# Designing a nanobody against an S4 domain protein

The target is an RNA-binding S4 domain-containing protein from Alphaproteobacteria, and the binder is a 119-residue nanobody.

Target sequence: MKAGQLRLDKWLWFARFARTRSLAARLVGDGHVRINGKRAEAPAKGVCVGDVVTVAAAHATMSVRILALGERRGPAPEARRLYADLSAPDAAGDSNPDASPDHSLESL

Starting binder: EVQLVESGGGLVQPGGSLTLSCAASGFTVSSYVMAWYRQAPGKKRELVAGIDIRGKTNYMDSVKGRFTISRDNAKNSVYLQMNSLRAEDTAVYYCAAFGVIGGRNYEYWGQGTLVTVSS

Computed backbone of the complex, before any changes:
């Protein structure tokens, strides 16, 4: 295991994009996952903070930026802190949000 | 107003070292993922190194052991120490910040600083 990287399948499982580690590996192996626009070659492919992961599910495609690799598969609020959801609409024109850093980045 | 200002780029010989600096204003670097990217002519921009809000660092394989990202919260700045430079490290280097605050995505980029590694 390379320092500063985590396996893609493990990260998908930590971030709750798959209920099990085995399902995460199948998503990657079936070609449903991209890293930085390129189809992931293997479930063991390393990911880093800053990478963009795209998951093509049956009902939706999600693109997320990795904010943390995580240390375990925690509850949903903890998992939500591992990424920024790039598929969600952003507030237009908002360029300076840092008046009061949000202590609860983990949930919302 | 948010700004990220990179500095420290320049011309250096192979095997040399440079320290890039990224001074942030308008937000607190410790509340964001901070990262260095680079873009060589004719190539896609690529992630070089990142540091998350907990201080954990990540590196692309080709720079691991040669480059070090660090954060100085008191100076609200991020650095990239680049050692054992090679010709393939020639690129414009960009500082970036990524975060989610109040459910909104925030993404800021600097203008870049040129690093040229040449004999």
């Amino acid at each position: 295991m390379k320092a500063g990287q985590l396996r893609l399948d493990k990260w998908l499982w930590f971030a709750r994009f798959a209920r099990t580690r085995s399902l995460a590996a199948r998503l990657v192996g079936d070609g449903h996952v991209r890293i930085n626009g390129k189809r992931a070659e293997a479930p063991a492919k390393g990911v880093c903070v800053g990478d963009v992961v795209t998951v093509a599910a049956a009902h939706a495609t999600m693109s997320v930026r990795i904010l943390a690799l995580g240390e375990r598969r925690g509850p949903a609020p903890e998992a939500r802190r591992l990424y920024a959801d790039l598929s969600a609409p952003d507030a237009a024109g908002d360029s300076n949000p840092d008046a009061s850093p949000d202590h609860s980045l983990e949930s919302l | 107003e948010v700004q990220l200002v990179e500095s420290g780029g320049g011309l250096v010989q192979p095997g040399g070292s440079l320290t890039l600096s990224c001074a942030a204003s308008g937000f607190t670097v410790s509340s964001y993922v901070m990262a260095w990217y680079r873009q060589a002519p004719g190539k896609k921009r690529e992630l070089v190194a990142g540091i998350d809000i907990r201080g954990k660092t990540n590196y692309m394989d080709s720079v691991k052991g040669r480059f070090t990202i660090s954060r100085d919260n008191a100076k609200n700045s991020v650095y990239l120490q680049m050692n054992s430079l090679r010709a393939e490290d020639t690129a414009v280097y960009y500082c970036a910040a990524f975060g989610v605050i109040g459910g909104r995505n925030y993404e800021y980029w600097g203008q870049g600083t040129l690093v040229t590694v040449s004999s």

Numbering runs sequentially along each chain, not by an antibody scheme. The site combines a small nonpolar patch, target Val49, Gly50 and Leu67, with charged residues such as target Arg65 and Glu71. Binder Val33, Leu47, Asp52 and Asn58 cover the patch, while binder Tyr37, Phe98 and Glu107 surround the arginine. Both the framework and the three binding loops, CDR1 to CDR3, take part.

Each trial modifies the parent sequence, meaning the best design so far, and is compared with it. All structures and binding effects here are computed estimates that await experimental confirmation.

## Trial 1: Arg54Gly

The Arg54Gly mutant looks like a wash in the prediction. Binder Arg54, in CDR2, forms a salt bridge with target Glu71, which glycine gives up. The pose shifts and binder Val100 gains packing against target Leu67, so the bridge may be worth little, or the new packing may compensate. The parent sequence stays.

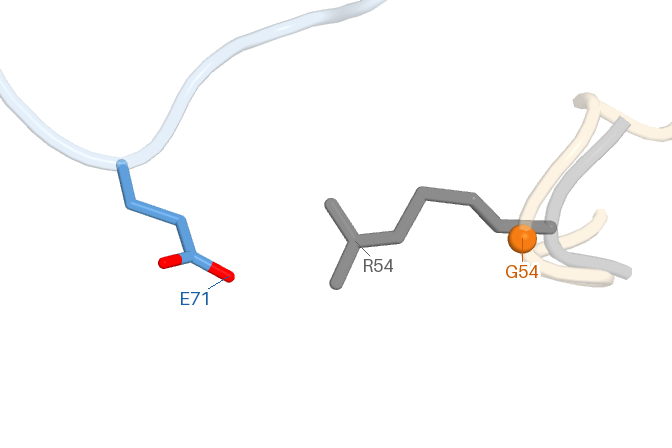
Arg54Gly near target Glu71, with the old side chain gray, the new one orange and target residues blue. In every panel, a dashed line is a polar contact in that particular model; a bond that most other predictions lack is treated as absent in the text.

## Trial 2: Phe27Trp, Phe98His, Ile101Val

Phe27Trp, Phe98His and Ile101Val likely make a poorer binder than the parent sequence. Of the three original residues, only Phe98 holds a steady contact, lying against target Arg65. Histidine offers a smaller, more polar ring, which may suit arginine less well. The variant cannot be placed reliably, so its contacts are unknown.

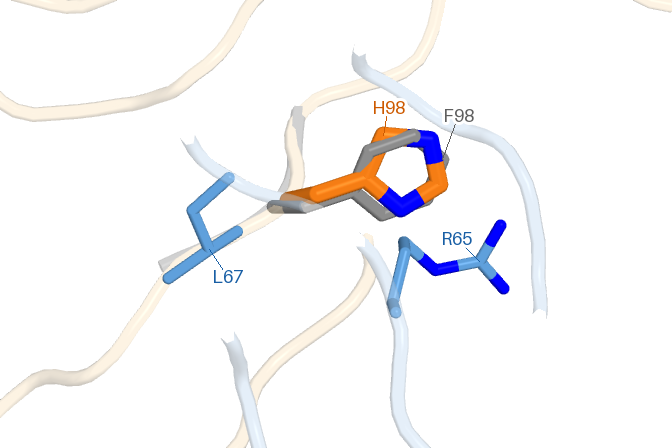
Phe98His overlaid on the parent pose, with target Arg65 and Leu67.

## Trial 3: Ser31Thr, Arg54Ser, Lys56Gly

Ser31Thr, Arg54Ser and Lys56Gly are expected to leave the strength of the complex about unchanged, and are not kept. The pose shifts, and none of the new residues holds the target steadily. Target Glu71 loses both its salt bridge and a glancing contact from binder Lys56, again suggesting that this charge pairing is dispensable.

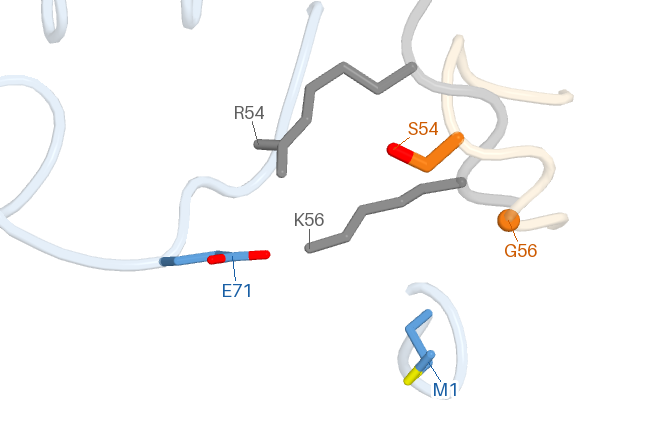
Arg54Ser and Lys56Gly, with target Met1 and Glu71.

## Trial 4: Thr28His, Asn58Val, Glu107Tyr

The Thr28His, Asn58Val, Glu107Tyr mutant looks like a step backward in the model, with no dependable pose. In the parent, Asn58 hydrogen-bonds to the backbone of target Val49, and Glu107 pairs with target Arg65. Valine lacks the amide and tyrosine lacks the charge, so either loss could matter. Binder Thr28 has no steady contact to lose.

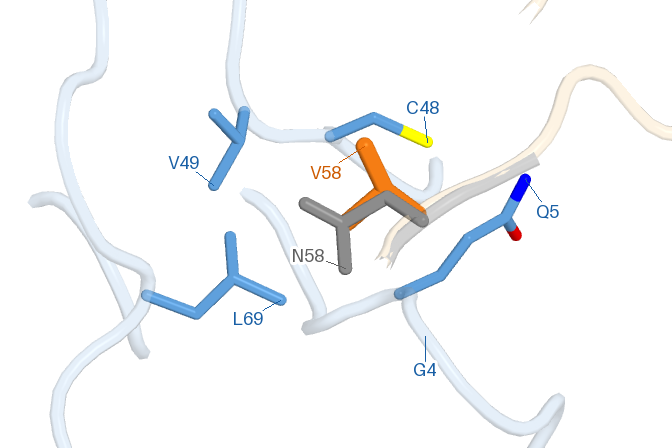
Asn58Val overlaid on the parent pose, with target Gly4, Cys48 and Val49.

## Trial 5: Ile53Val, Phe98Trp, Arg104Tyr

Ile53Val, Phe98Trp and Arg104Tyr give a poorer predicted binder than the parent sequence. Only Phe98 among the replaced residues engages the target steadily. Tryptophan can stack on arginine, but its larger ring may not fit beside target Arg65. With three substitutions and an uncertain pose, that remains a guess.

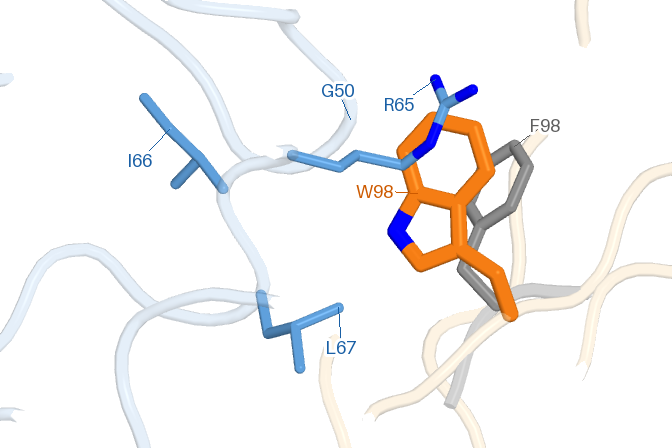
Phe98Trp overlaid on the parent pose, with target Gly50, Arg65 and Leu67.

## Trial 6: Asp52Phe, Arg54Pro, Asn105Tyr

Asp52Phe, Arg54Pro and Asn105Tyr are expected to weaken the complex. In the parent, Asp52 rests against target Val49, and Asn105 hydrogen-bonds to the backbone of target Asp85. No clear pose emerges for the variant. Aromatic rings may crowd both places, and proline may distort CDR2.

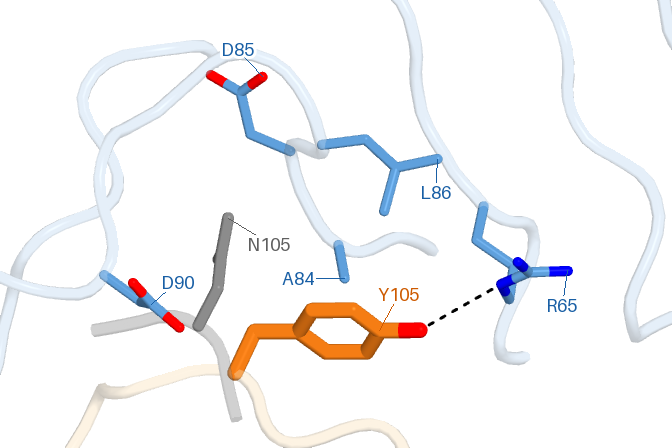
Asn105Tyr, with target Ala84, Asp85 and Leu86.

## Trial 7: Asp52Tyr

The Asp52Tyr mutant looks like a predicted setback. This substitution alone, replacing a short acidic side chain beside target Val49, leaves the binder without a convincing placement. There may be too little room for a ring, which would also fit the phenylalanine result in trial 6.

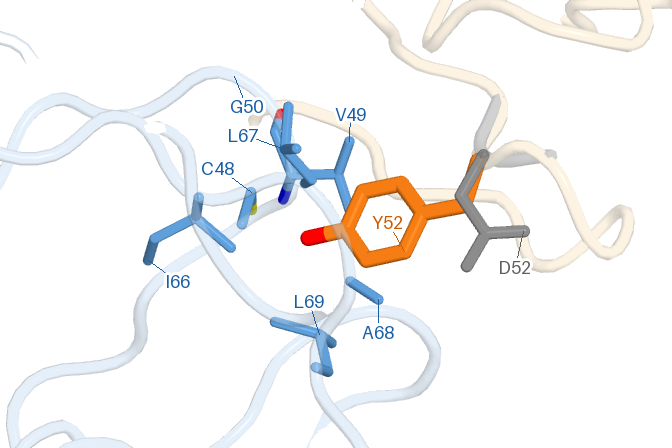
Asp52Tyr overlaid on the parent pose, with target Val49, Leu67 and Leu69.

## Trial 8: Ser31Thr, Arg54Lys, Arg104Glu

With Ser31Thr, Arg54Lys and Arg104Glu, the binder is predicted to be poorer than the parent sequence, and its pose is unresolved. Positions 31 and 54 have already tolerated change, so suspicion falls on Arg104Glu. Binder Arg104 has no steady contact, but a negative charge here might be repelled by nearby target Asp90 and Asp94.

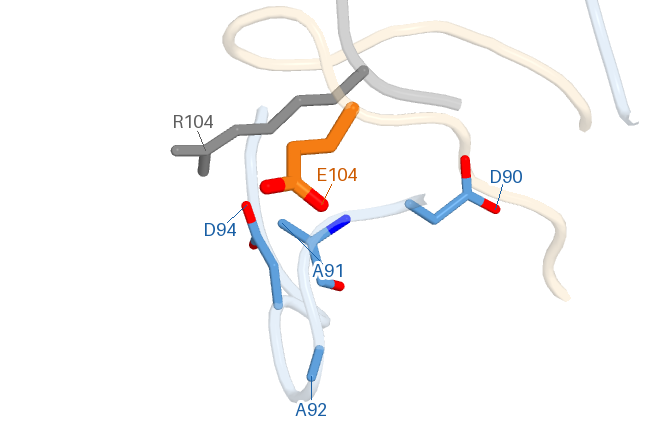
Arg104Glu overlaid on the parent pose, with target Asp90, Ala91, Ala92 and Asp94.

## Trial 9: Ile101Arg, Asn105Asp, Tyr106Arg

Ile101Arg, Asn105Asp and Tyr106Arg are expected to loosen the complex. The parent's Asn105 bonds to the backbone of target Asp85, and its Tyr106 lies against target Pro97. Aspartate cannot donate a side-chain hydrogen bond and brings negative charge to an acidic stretch, while Tyr106Arg removes a ring. Either could hurt, though the new contacts cannot be established.

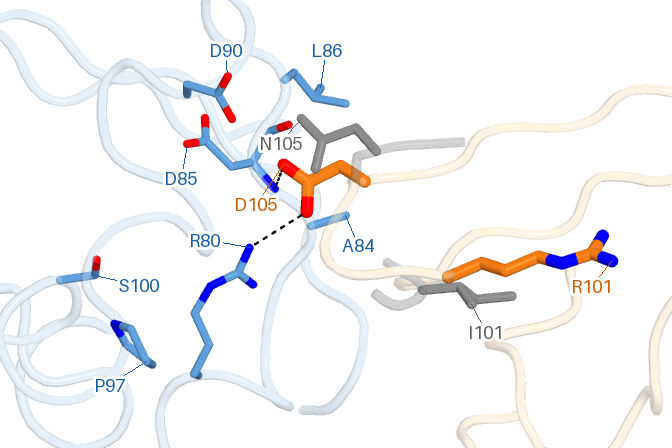
Asn105Asp and Ile101Arg, with target Arg80, Asp85, Asp90 and Pro97.

## Trial 10: Val29Ile, Thr57Lys, Gly99Ala

The Val29Ile, Thr57Lys, Gly99Ala mutant looks like an improvement in the prediction and becomes the parent sequence. Binder positions 29 and 99 have no steady contact before or after, and position 57 still only grazes target Gly4. As the pose shifts, binder Leu47 gains packing on target Asp51, and binder Asp52 loses its packing on target Val49. These contacts do not clearly explain the gain, although alanine might stiffen CDR3.

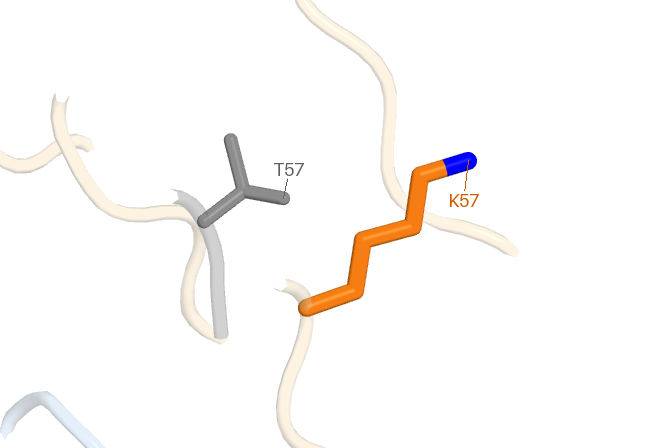
Thr57Lys, with no target residue close enough to draw.

## Trial 11: Gly50Arg

Gly50Arg in the binder is predicted to give far poorer binding than the parent sequence, with no reliable pose. Binder Gly50 only brushes target Val49. Glycine's lack of a side chain may allow a close approach that a long, charged arginine would obstruct.

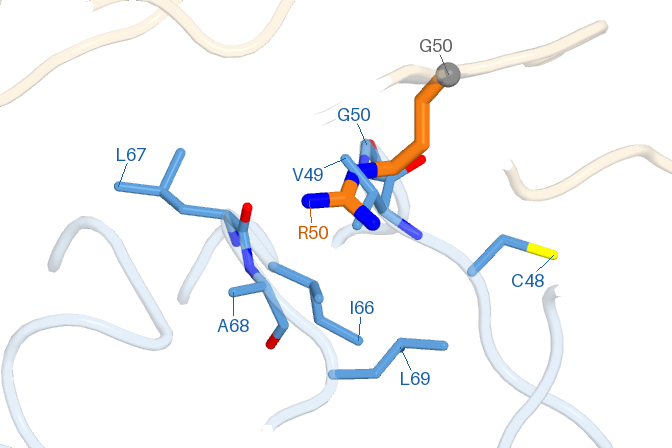
Binder Gly50Arg overlaid on the parent pose, with target Val49, Gly50 and Leu67.

## Trial 12: Gly50Leu

Gly50Leu in the binder is expected to weaken the complex greatly. Leucine would be a natural chemical partner for target Val49, yet this variant also lacks a credible placement. Since charged and nonpolar replacements both fare badly, space is the likelier constraint.

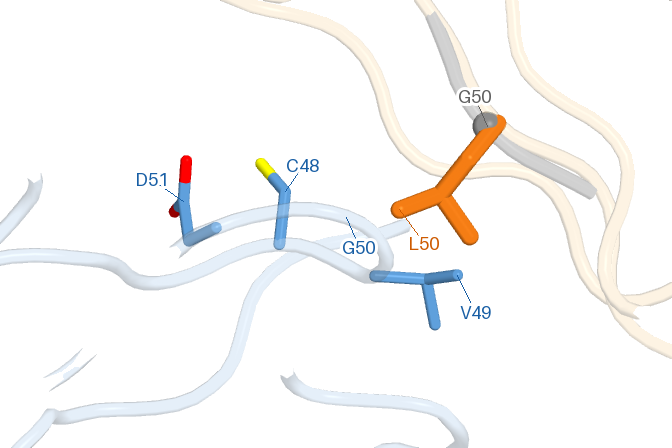
Binder Gly50Leu overlaid on the parent pose, with target Cys48 through Asp51.

## Trial 13: Val33Ile, Arg54Lys, Asn58Trp

The Val33Ile, Arg54Lys, Asn58Trp mutant looks like a large step backward in the model. The parent's Val33 packs against target Val49 and Leu67, while its Asn58 hydrogen-bonds to the backbones of target Gly4 and Val49. Enlarging both may overfill this region and break those bonds, but the new pose is too uncertain to tell.

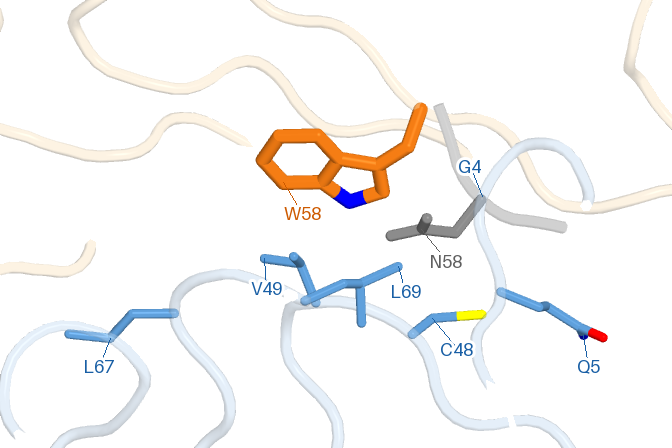
Asn58Trp, with target Gly4, Cys48 and Val49.

## Trial 14: Lys57Thr, Asn58Phe, Arg104Glu

Lys57Thr, Asn58Phe and Arg104Glu give a much poorer predicted binder, without a settled pose. Phenylalanine cannot reproduce the hydrogen bonds of binder Asn58. Binder Arg104, which now rests on target Gly93, also has its charge reversed. Either seems a likelier cause than replacing Lys57, which hardly reaches target Gly4.

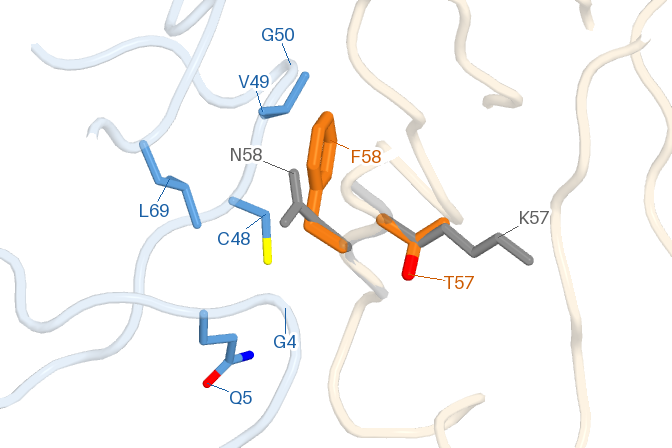
Asn58Phe and Lys57Thr overlaid on the parent pose, with target Gly4, Cys48 and Val49.

## Trial 15: Val33Trp, Gly103Glu, Arg104His

Val33Trp, Gly103Glu and Arg104His are expected to weaken the complex severely, and the variant's contacts are undetermined. Tryptophan may be too bulky for valine's place against target Val49 and Leu67. The other substitutions, beside target Ala92 and Gly93, make CDR3 more negative near an already acidic segment.

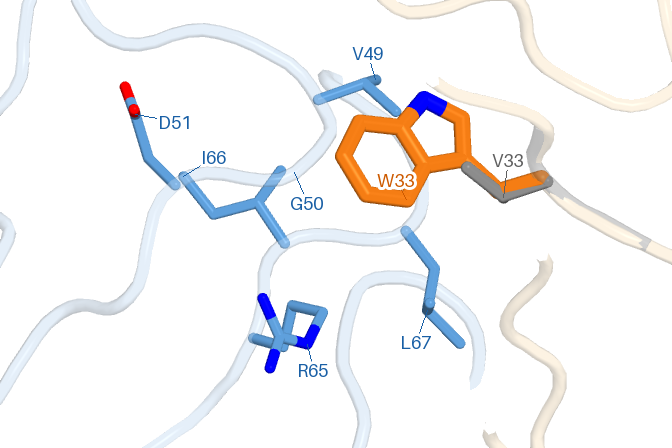
Val33Trp overlaid on the parent pose, with target Val49, Arg65 and Leu67.

## Trial 16: Arg54Phe, Arg104Thr, Asn105Leu

The Arg54Phe, Arg104Thr, Asn105Leu mutant looks like a major predicted setback, with no trustworthy pose. It removes the arginines that contact target Glu71 and Gly93. Leucine resembles asparagine in size, but its side chain cannot bond to the backbone of target Asp85, so lost polarity at binder position 105 may contribute.

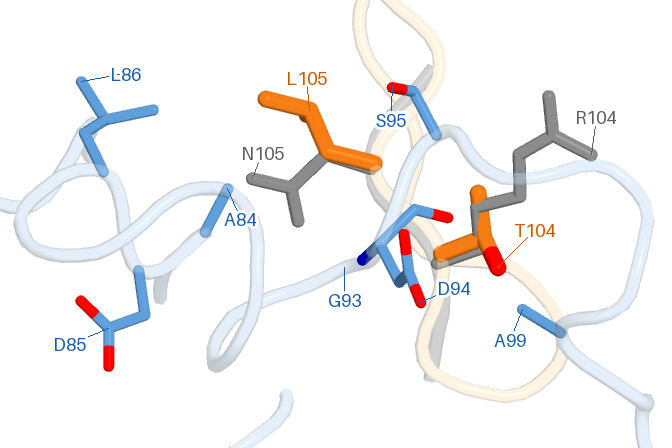
Asn105Leu and Arg104Thr overlaid on the parent pose, with target Asp85, Gly93 and Asp94.

## Trial 17: Val100Tyr

Val100Tyr gives a far better predicted binder and is carried forward. Binder Val100 packs against target Leu67 and Ala84, whereas tyrosine reaches Arg80 in a target helix. An aromatic face suits arginine's flat, charged group, which may explain part of the gain. The pose also shifts: binder Asn105 gains packing on target Ala84 and Asp85, binder Leu47 leaves target Asp51, and binder Asp61 loses its hydrogen bond to target Gln5.

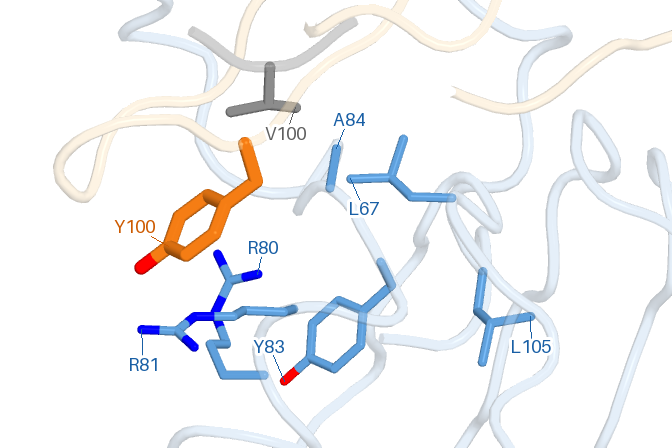
Val100Tyr, with target Leu67, Arg80 and Ala84.

## Trial 18: Ser31Thr, Lys56Ser, Lys57Thr

Ser31Thr, Lys56Ser and Lys57Thr are expected to strengthen the complex, and all enter the parent sequence. Binder position 31 still has no steady contact, position 56 loses a faint touch on target Gly4, and position 57 keeps one. The contacts do not explain this result. Removing two positive charges near the target's basic amino terminus might help.

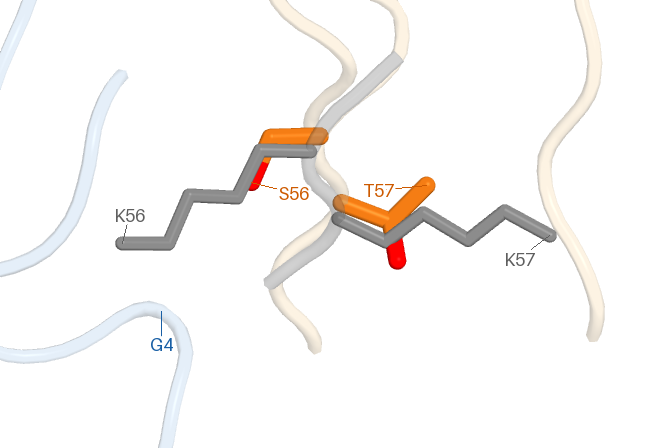
Lys57Thr and Lys56Ser, with target Gly4.

## Trial 19: Ala99Val, Asn105Gln, Tyr108Pro

The Ala99Val, Asn105Gln, Tyr108Pro mutant looks like a large step backward in the prediction, and cannot be positioned reliably. The parent's Asn105 now hydrogen-bonds to target Arg80 and the Asp85 backbone, and pairs backbone to backbone with target Ala91. Glutamine's extra carbon could misalign this network. Binder Ala99 and Tyr108 only skim the target, but valine and proline might reshape CDR3.

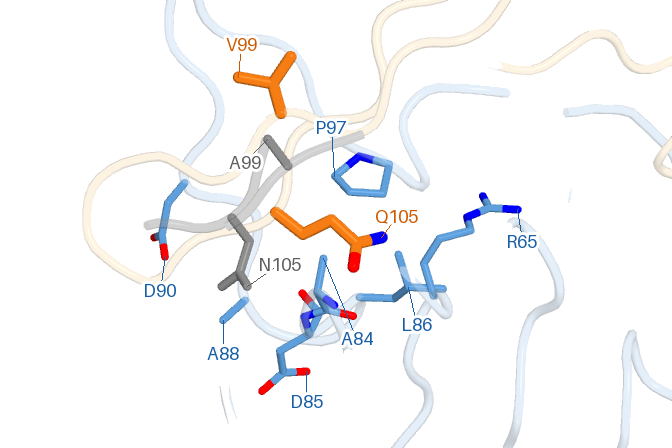
Asn105Gln and Ala99Val overlaid on the parent pose, with target Arg65, Ala84 and Asp85.

## The resulting design

The best design comes from trial 18 and is predicted to bind far better than the start, with a confidently modelled interface. It carries Val29Ile, Ser31Thr, Lys56Ser, Gly99Ala and Val100Tyr, with position 57 back to threonine.

Final binder: EVQLVESGGGLVQPGGSLTLSCAASGFTISTYVMAWYRQAPGKKRELVAGIDIRGSTNYMDSVKGRFTISRDNAKNSVYLQMNSLRAEDTAVYYCAAFAYIGGRNYEYWGQGTLVTVSS

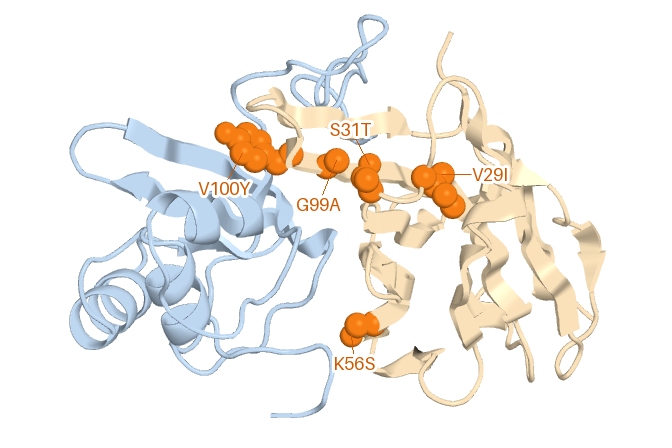
The final complex, with the target pale blue, the binder pale orange and side chains that differ from the start as orange spheres.

## What this target wants from a binder

The predictions favor aromatic and polar partners for two target arginines. Target Arg80 takes packing from binder Tyr100, the only individually isolated gain, and a hydrogen bond from binder Asn105, whose short amide also suits the backbone of target Asp85. Target Arg65 takes a ring from binder Phe98, a hydrogen bond from Tyr37 and a salt bridge from Glu107.

Around target Cys48, Val49 and Leu67, the predictions favor compact binder residues: Val33, Gly50, Asp52 and Asn58. The salt bridge from binder Arg54 appears optional.

The clearest thing to avoid is bulk at binder positions 50 and 52, where single substitutions lower predicted binding. Replacing binder Val33, Asn58, Phe98 or Asn105, or adding negative charge to CDR3, also looks unfavorable, although that evidence comes only from combined substitutions.